# Fitting a nanobody to a helical site on a receiver domain

A surface that mixes hydrophobic and polar side chains poses a double problem: a binder must cover the hydrophobic ones without burying the polar ones unpaired. Here that surface belonged to a response regulator receiver domain-containing protein from Dinghuibacter, where leucines and aromatic rings lay beside a glutamate and an arginine. All the structures and outcomes below were computed, and none was measured.

Target sequence: MKKVLVIDDEVDFCLLMKQFLQRKGYAVEIAHTLAEGLDKLQEYHPDLVFLDNNLPDGTGWEMAFSLMRLHPKLKINLISAFKNLMTPVDSQQVRVLEKPVSFSALEAYLY

Starting nanobody: DVQLVESGGGLVQPGGSLRLSCAASESLANINSLAWYRQGPGEQRELVAVIFSGGPTLYADSVKGRFTISRDNAKNMVYLLMSNLRPEDTAVYYCNRLEAGPWGQGTQVTVSS

Backbone model:
């Protein structure tokens, strides 16, 4: 079973994401801060991370940048309100989803 | 442009410890995430440890449990405490922003029996 970690401080969004992903056959863990997300990433060993850019204790793109270097096999879907992120991430490892996120669009970001 | 100057390297025996220091030319309060990198002989520079602006840390698997990154914003210092050193830790160590700017000279760490 493929494992997903959802890192977002919006509780209701995380619960909706979990329900959607579980219906698609994924195991899902949730984190609401960057610190909690890093802890769970190291314990849970997810195959895919949905990562919000705005977290209370840091930015998602900084976490994604670090994870690209330290965990090259991890797939990352970075969720942002900005249409064009400043970081030039041209990688199969990191993809950017624009808010608001629709569940029909989410299927393109699963493997 | 912030300048970061590394120091504290040296020759140490396997199992030993060193503390690397990184002095910033400007206030670290204005810099989000800071990192230590290293480059071994004939190797590419690799990320070793990160300290995010909010305080969380992240380490390469090869050093987790042995290395500790910290920052002291009052002193404009970033540190890397290295313990239980191994020969494969031999490298030039660099401090930089997470999105690396210009590289300093680095500080050499040599672990040799």
């Amino acid at each position: 079973m493929k494992k997903v970690l959802v890192i977002d401080d919006e509780v209701d969004f995380c619960l909706l994401m979990k329900q959607f992903l579980q219906r698609k056959g994924y195991a899902v863990e949730i984190a609401h801060t960057l610190a909690e997300g890093l802890d769970k990433l190291q314990e849970y060993h997810p195959d895919l991370v949905f990562l919000d850019n705005n977290l209370p204790d840091g930015t998602g793109w900084e976490m994604a940048f670090s994870l690209m270097r330290l965990h090259p096999k991890l797939k990352i879907n970075l969720i942002s309100a900005f249409k064009n992120l400043m970081t030039p991430v041209d990688s199969q490892q990191v993809r950017v989803l624009e808010k608001p996120v629709s569940f029909s669009a989410l299927e393109a970001y699963l493997y | 442009d912030v300048q970061l100057v590394e120091s504290g390297g040296g020759l140490v025996q396997p199992g030993g410890s060193l503390r690397l220091s990184c002095a910033a030319s400007e206030s670290l309060a204005n810099i989000n995430s800071l990192a230590w990198y290293r480059q071994g002989p004939g190797e590419q520079r690799e990320l070793v440890a990160v300290i995010f602006s909010g305080g969380p840390t992240l380490y390469a698997d090869s050093v987790k449990g042995r290395f500790t990154i910290s920052r002291d914003n009052a002193k404009n210092m970033v540190y890397l405490l290295m313990s239980n050193l191994r020969p494969e830790d031999t490298a030039v160590y660099y401090c930089n922003r997470l999105e690396a700017g210009p590289w300093g000279q680095g500080t050499q760490v040599t672990v040799s029996s």

Both chains are numbered sequentially, without an antibody numbering scheme, and every mutation was in the binder. At the start, CDR1 met target E62, CDR2 lay across target L34, L38 and L70, and CDR3 reached target W61 and F65. Framework L47 rested on target S66, R69 and L70. This design was the first running best.

## CDR1 and the central helix

Step 1 was N32D + S33D. Binder N32 had grazed target E62, and S33 had hydrogen-bonded to it. Predicted affinity fell sharply relative to the running best. No reliable complex emerged, plausibly because the added carboxylates repelled the glutamate.

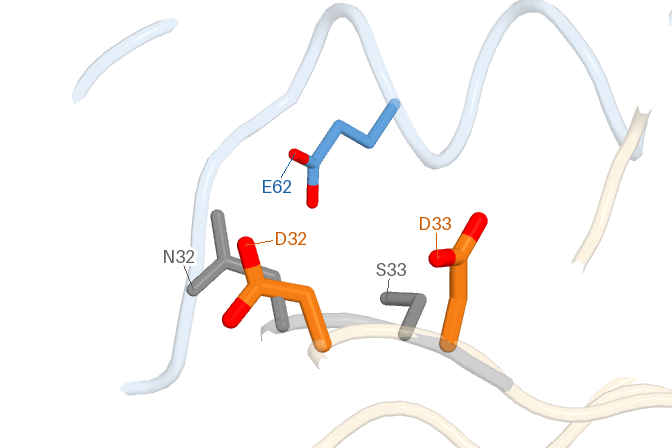
N32D + S33D beside target E62, with old side chains gray, new ones orange and target residues blue. Only one of the repeated predictions is pictured each time, with dashes for its possible hydrogen bonds; only those that persist from model to model count as bonds in the text.

Step 2, F52H + G54A, altered a ring that lay against target L34, L38, E62, M63 and S66, and a glycine near target D57. Modelled affinity worsened greatly. The binder could not be placed confidently; polar histidine may have suited the largely hydrophobic patch poorly.

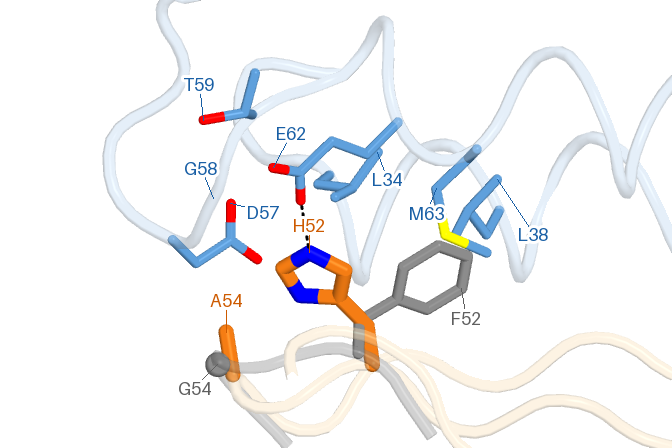
F52H + G54A with target L34, L38, D57, E62 and M63.

In step 3, S33R + V50P replaced the serine bonded to target E62 and a valine that brushed target S66. The predicted effect was much weaker binding, with no dependable pose. Arginine offered a complementary charge, but its bulk, or proline's disruption of a strand, may have outweighed that.

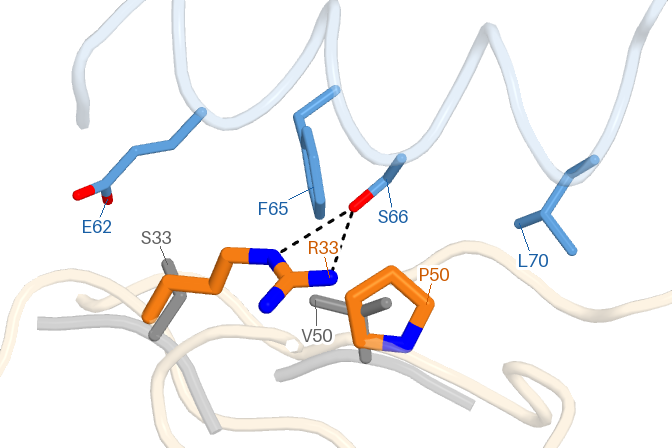
S33R + V50P with target E62, F65, S66 and L70.

## CDR2 and the two ends of the site

Step 4 introduced L58D + Y59F. Binder L58 had rested on target L38 and L70, while Y59 had only skimmed L70. Against the running best, the computed outcome was positive. D58 kept both leucine contacts and added a hydrogen bond to target H71, whereas F59 remained peripheral. The new bond was the likelier cause, though the mutations were not separated. Both were carried forward.

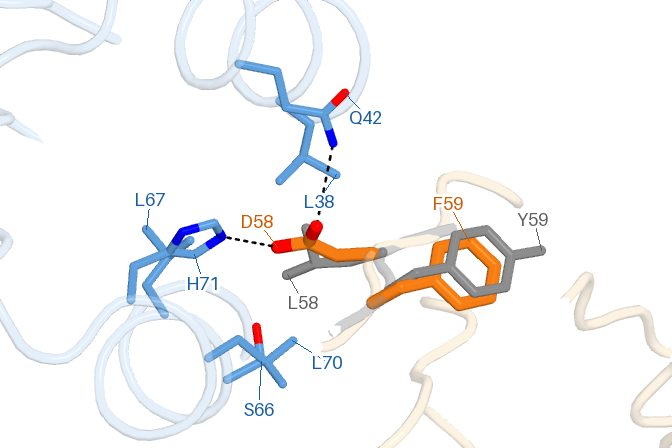
L58D + Y59F with target L38, Q42, L70 and H71.

Step 5, D58H + E99L, changed that aspartate and a CDR3 glutamate lying against target F65. The prediction left the binder holding far less tightly. No trustworthy pose remained; histidine may have been a poor substitute for the carboxylate facing target H71.

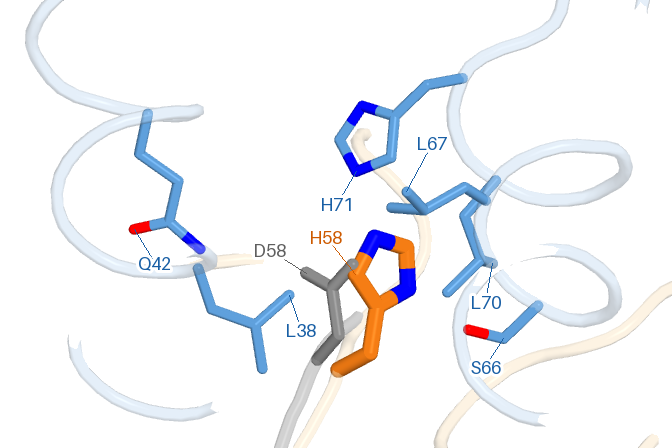
D58H, laid onto the earlier design's pose, with target L38, Q42, L70 and H71.

Step 6, N32P + G54D, changed binder residues in marginal contact with target E62 and D57, respectively. Predicted affinity decreased steeply, and the placement became uncertain. Repulsion from target D57 or a proline-constrained CDR1 could have been responsible.

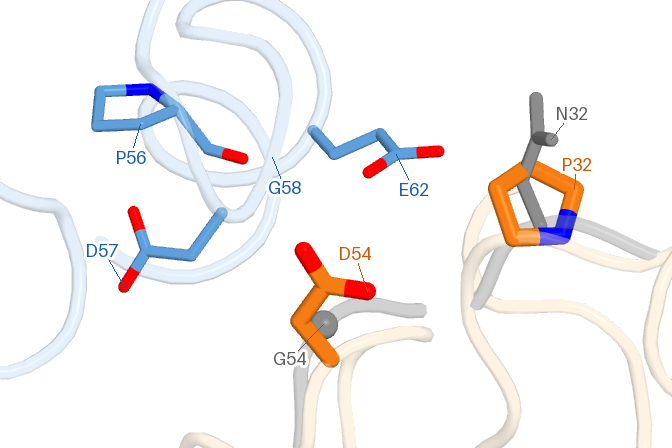
N32P + G54D with target D57 and E62.

Step 7 was G54F + P56A. The glycine had scarcely reached target D57, and the proline had sat on target L34 and A35. Modelled affinity improved. F54 now covered target L34, A35 and D57, apparently taking over from the proline, while A56 only grazed target L38. Binder T57 gained a backbone hydrogen bond to target Q42, and D58 settled against target H71, although binder L47 lost target S66 and binder F52 lost target L34. The pair entered the running best.

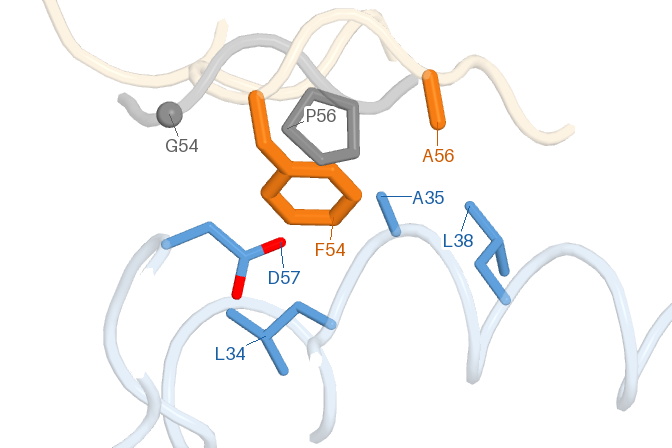
G54F + P56A with target L34, A35, L38 and D57.

## CDR3 and the polar rim

In step 8, F59M + E99W replaced a ring at the edge of target L70 and a glutamate that now hydrogen-bonded to target W61 while touching F65. These mutations were predicted to weaken binding. M59 stayed peripheral, and W99 lay against target W61, E62 and F65 without the hydrogen bond. Broader contact perhaps failed to repay that loss.

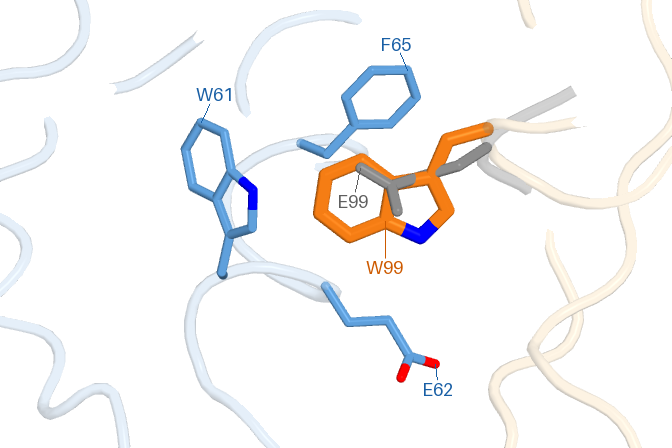
E99W with target W61, E62 and F65.

Step 9, F54I + D58N, changed the ring over target L34, A35 and D57, and the aspartate now hydrogen-bonded to target Q42 and H71. The computed outcome was strongly negative, with no credible pose. Both changes looked conservative, so the flat ring, the negative charge or both may have mattered.

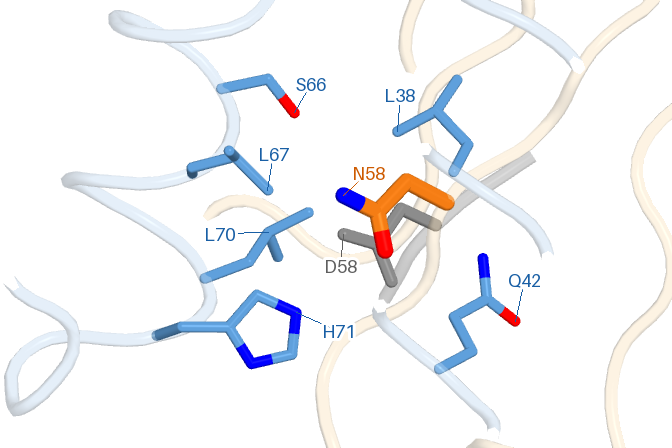
D58N with target L38, Q42, L70 and H71.

Step 10, D58T + E99Y, replaced the binder's carboxylates facing target Q42 and H71 on one side and W61 and F65 on the other. The variant was expected to bind much less tightly. Y99 touched target W61, E62 and F65 and bonded to the E62 backbone. T58 kept the bond to target Q42 but lost H71, and binder T57 lost its backbone bond. Erosion of this polar network probably contributed.

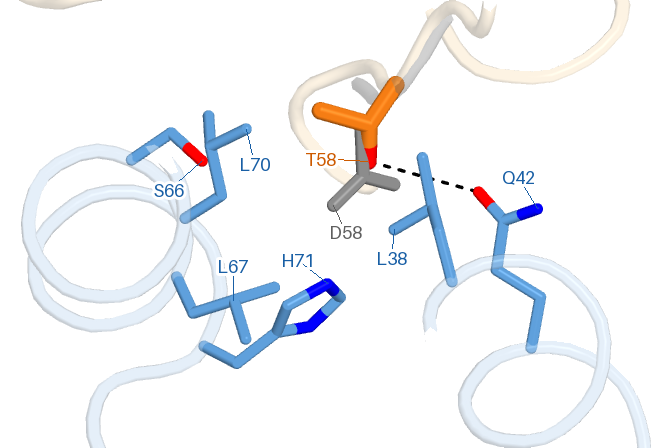
D58T with target L38, Q42, L70 and H71.

## The glutamate and the leucine patch

Step 11 combined S33H + F59L. The serine had bonded to target E62, and the phenylalanine had brushed target L70. Predicted affinity decreased. H33 kept the bond and L59 made only slight contacts, but CDR3 suffered: L98 left target E62, and E99 lost its bond to target W61 and sat near the like charge of E62. The larger histidine may have displaced the neighbouring loop.

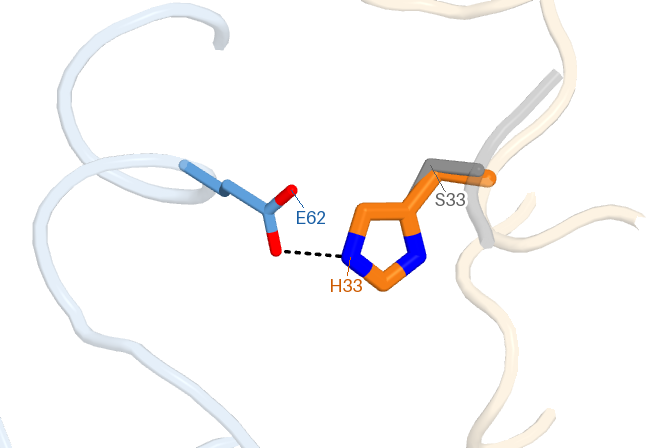
S33H beside target E62.

Step 12, S33A + F54R, removed the hydroxyl bonded to target E62 and the ring covering target L34, A35 and D57. Modelled affinity worsened substantially. A33 hardly reached the glutamate, and R54 touched only target D57, without a salt bridge. Binder F52 and A56 picked up target L34 and A35, but the T57 and E99 hydrogen bonds disappeared. The lost polar contacts probably outweighed this repacking.

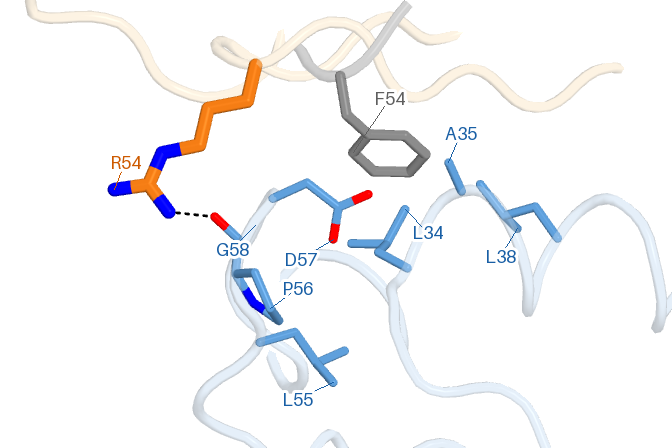
S33A + F54R at position 54, with target L34, A35, L38 and D57.

In step 13, D58G + F59Y removed the side chain bonded to target Q42 and H71 and restored the original tyrosine near target L70. Binding was predicted to weaken greatly, and no pose was convincing. Since tyrosine had been tolerated at the start, the missing aspartate was the stronger suspect.

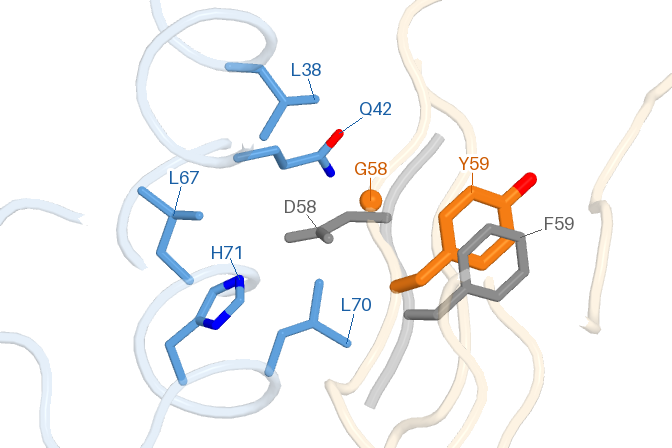
D58G + F59Y with target L38, Q42, L70 and H71.

Step 14, S33K + F54L, again changed the binder's contacts with target E62 and with target L34, A35 and D57. The computed outcome was heavily unfavourable, leaving the pose unresolved. Lysine may have been too long, or leucine unable to match the ring's flat surface.

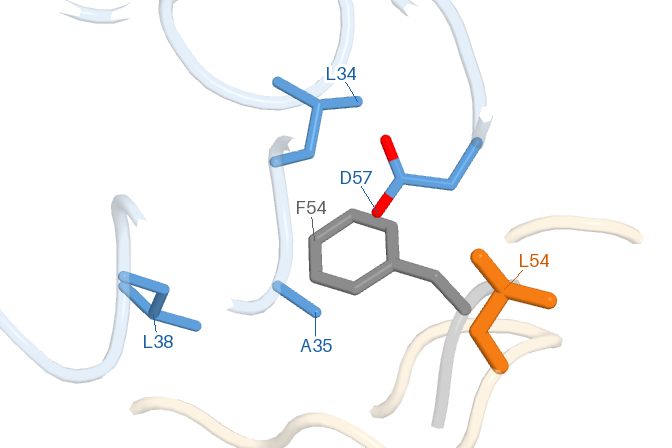
F54L, laid onto the earlier design's pose, with target L34, A35, L38 and D57.

Step 15, F52R + F59S, replaced a ring lying on target L38, M63 and S66 and another skimming target L70. The binder was expected to hold far more loosely and could not be positioned reliably. Burying a charge against leucine and methionine was a plausible cost.

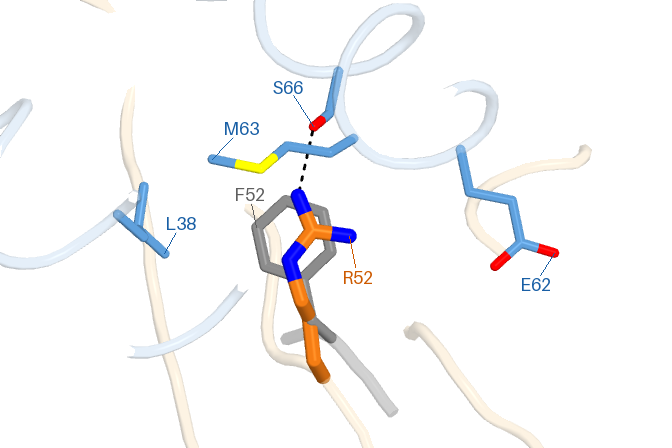
F52R with target L38, E62, M63 and S66.

Step 16, F52L + E99F, changed the same central ring and the glutamate contacting target W61 and F65. Predicted affinity dropped sharply, with no secure pose. Hydrophobicity alone may not have sufficed at position 52, although position 99 could equally have been at fault.

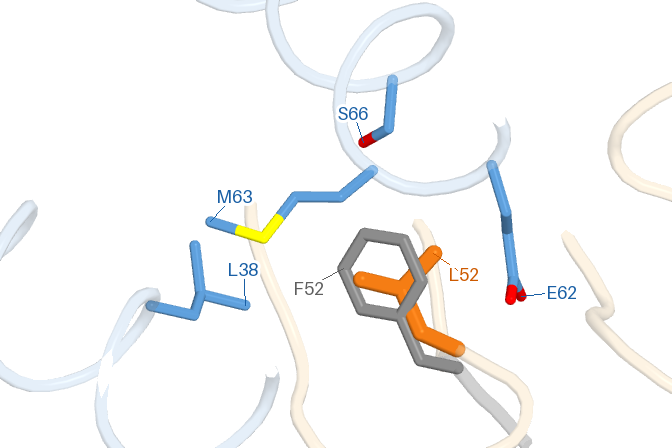
F52L with target L38, E62, M63 and S66.

## The hydrogen bonds across the site

Step 17, S33N + D58P, replaced the binder's hydrogen-bond partners for target E62 and for target Q42 and H71. Modelled affinity worsened markedly, and no clear complex formed. Proline could not reproduce the aspartate's bonds and may also have distorted the backbone.

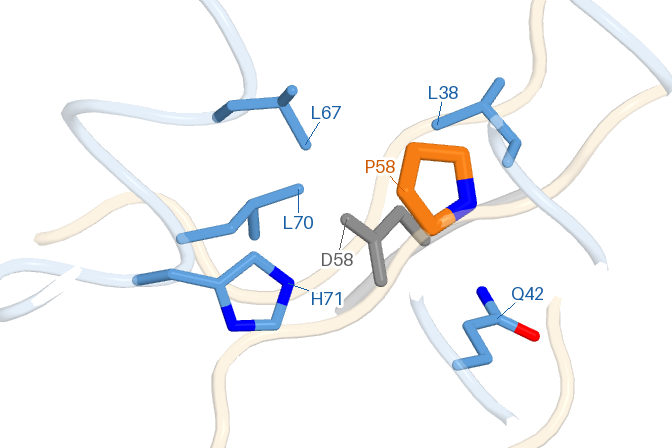
D58P with target L38, Q42, L70 and H71.

In step 18, S33T + L98N changed the serine at target E62 and a leucine resting on target E62, F65 and S66. The predicted effect was weaker binding. T33 kept its hydrogen bond, while N98 retained target F65 and bonded to S66. Binder E99 exchanged its bond to target W61 for a salt bridge with R69. Both mutated positions lost close packing on target E62, which the new polar contacts apparently did not offset.

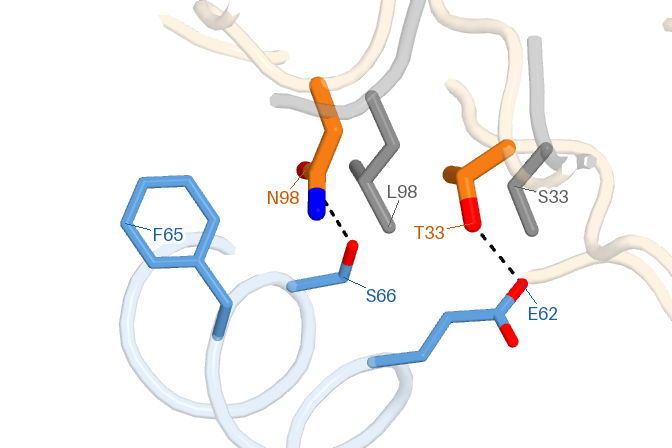
S33T + L98N with target E62, F65 and S66.

Step 19, S33G + E99T, replaced the serine bonded to target E62 and the glutamate contacting target W61 and F65. The computed outcome was favourable. G33 bonded to target E62 through its backbone, and binder N32 now both bonded to and pressed against that glutamate. T99 lay against target W61 and F65; binder L47 regained target S66 as F52 lost it. Glycine may have let CDR1 approach more closely, while threonine removed a negative charge near target E62. Neither was tested alone, and both were kept.

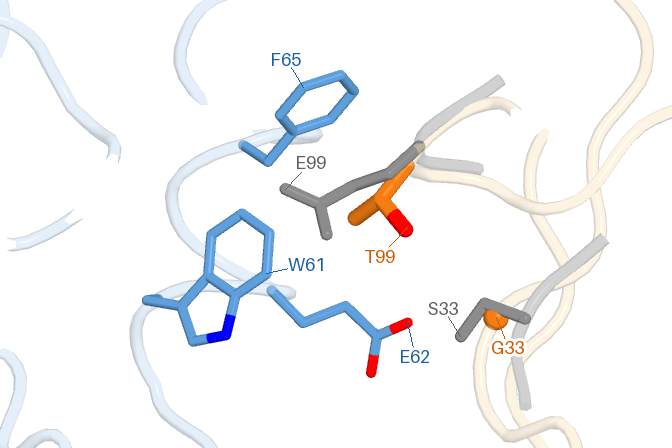
S33G + E99T with target W61, E62 and F65.

## What this target wants from a binder

The best design overall carried S33G + G54F + P56A + L58D + Y59F + E99T. It was predicted to bind far better than the start, with a confidently modelled interface.

Final nanobody: DVQLVESGGGLVQPGGSLRLSCAASESLANINGLAWYRQGPGEQRELVAVIFSFGATDFADSVKGRFTISRDNAKNMVYLLMSNLRPEDTAVYYCNRLTAGPWGQGTQVTVSS

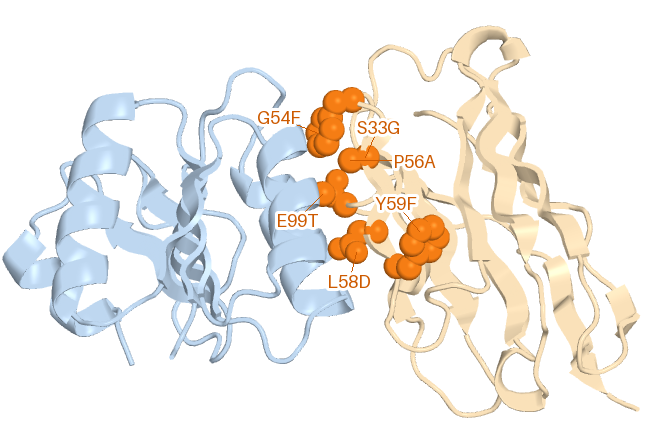
The whole final complex, target pale blue and binder pale orange, with side chains that differ from the start as orange spheres.

Because mutations came in pairs, the preferences at single positions remained inferences. The predictions favoured a hydrophobic centre: binder F52 on target L38, F54 over target L34 and A35, L47 against target L70, and L98 on target F65. At the rim they favoured D58, bonded to target Q42 and H71 and supported by the T57 backbone. Target E62 was best met by N32 and the backbone of G33, and target W61 and F65 by a compact threonine at 99.

The predictions disfavoured charged or bulky side chains at 33, large hydrophobic ones at 99, and every replacement tried for F52, F54 or D58, even close chemical relatives.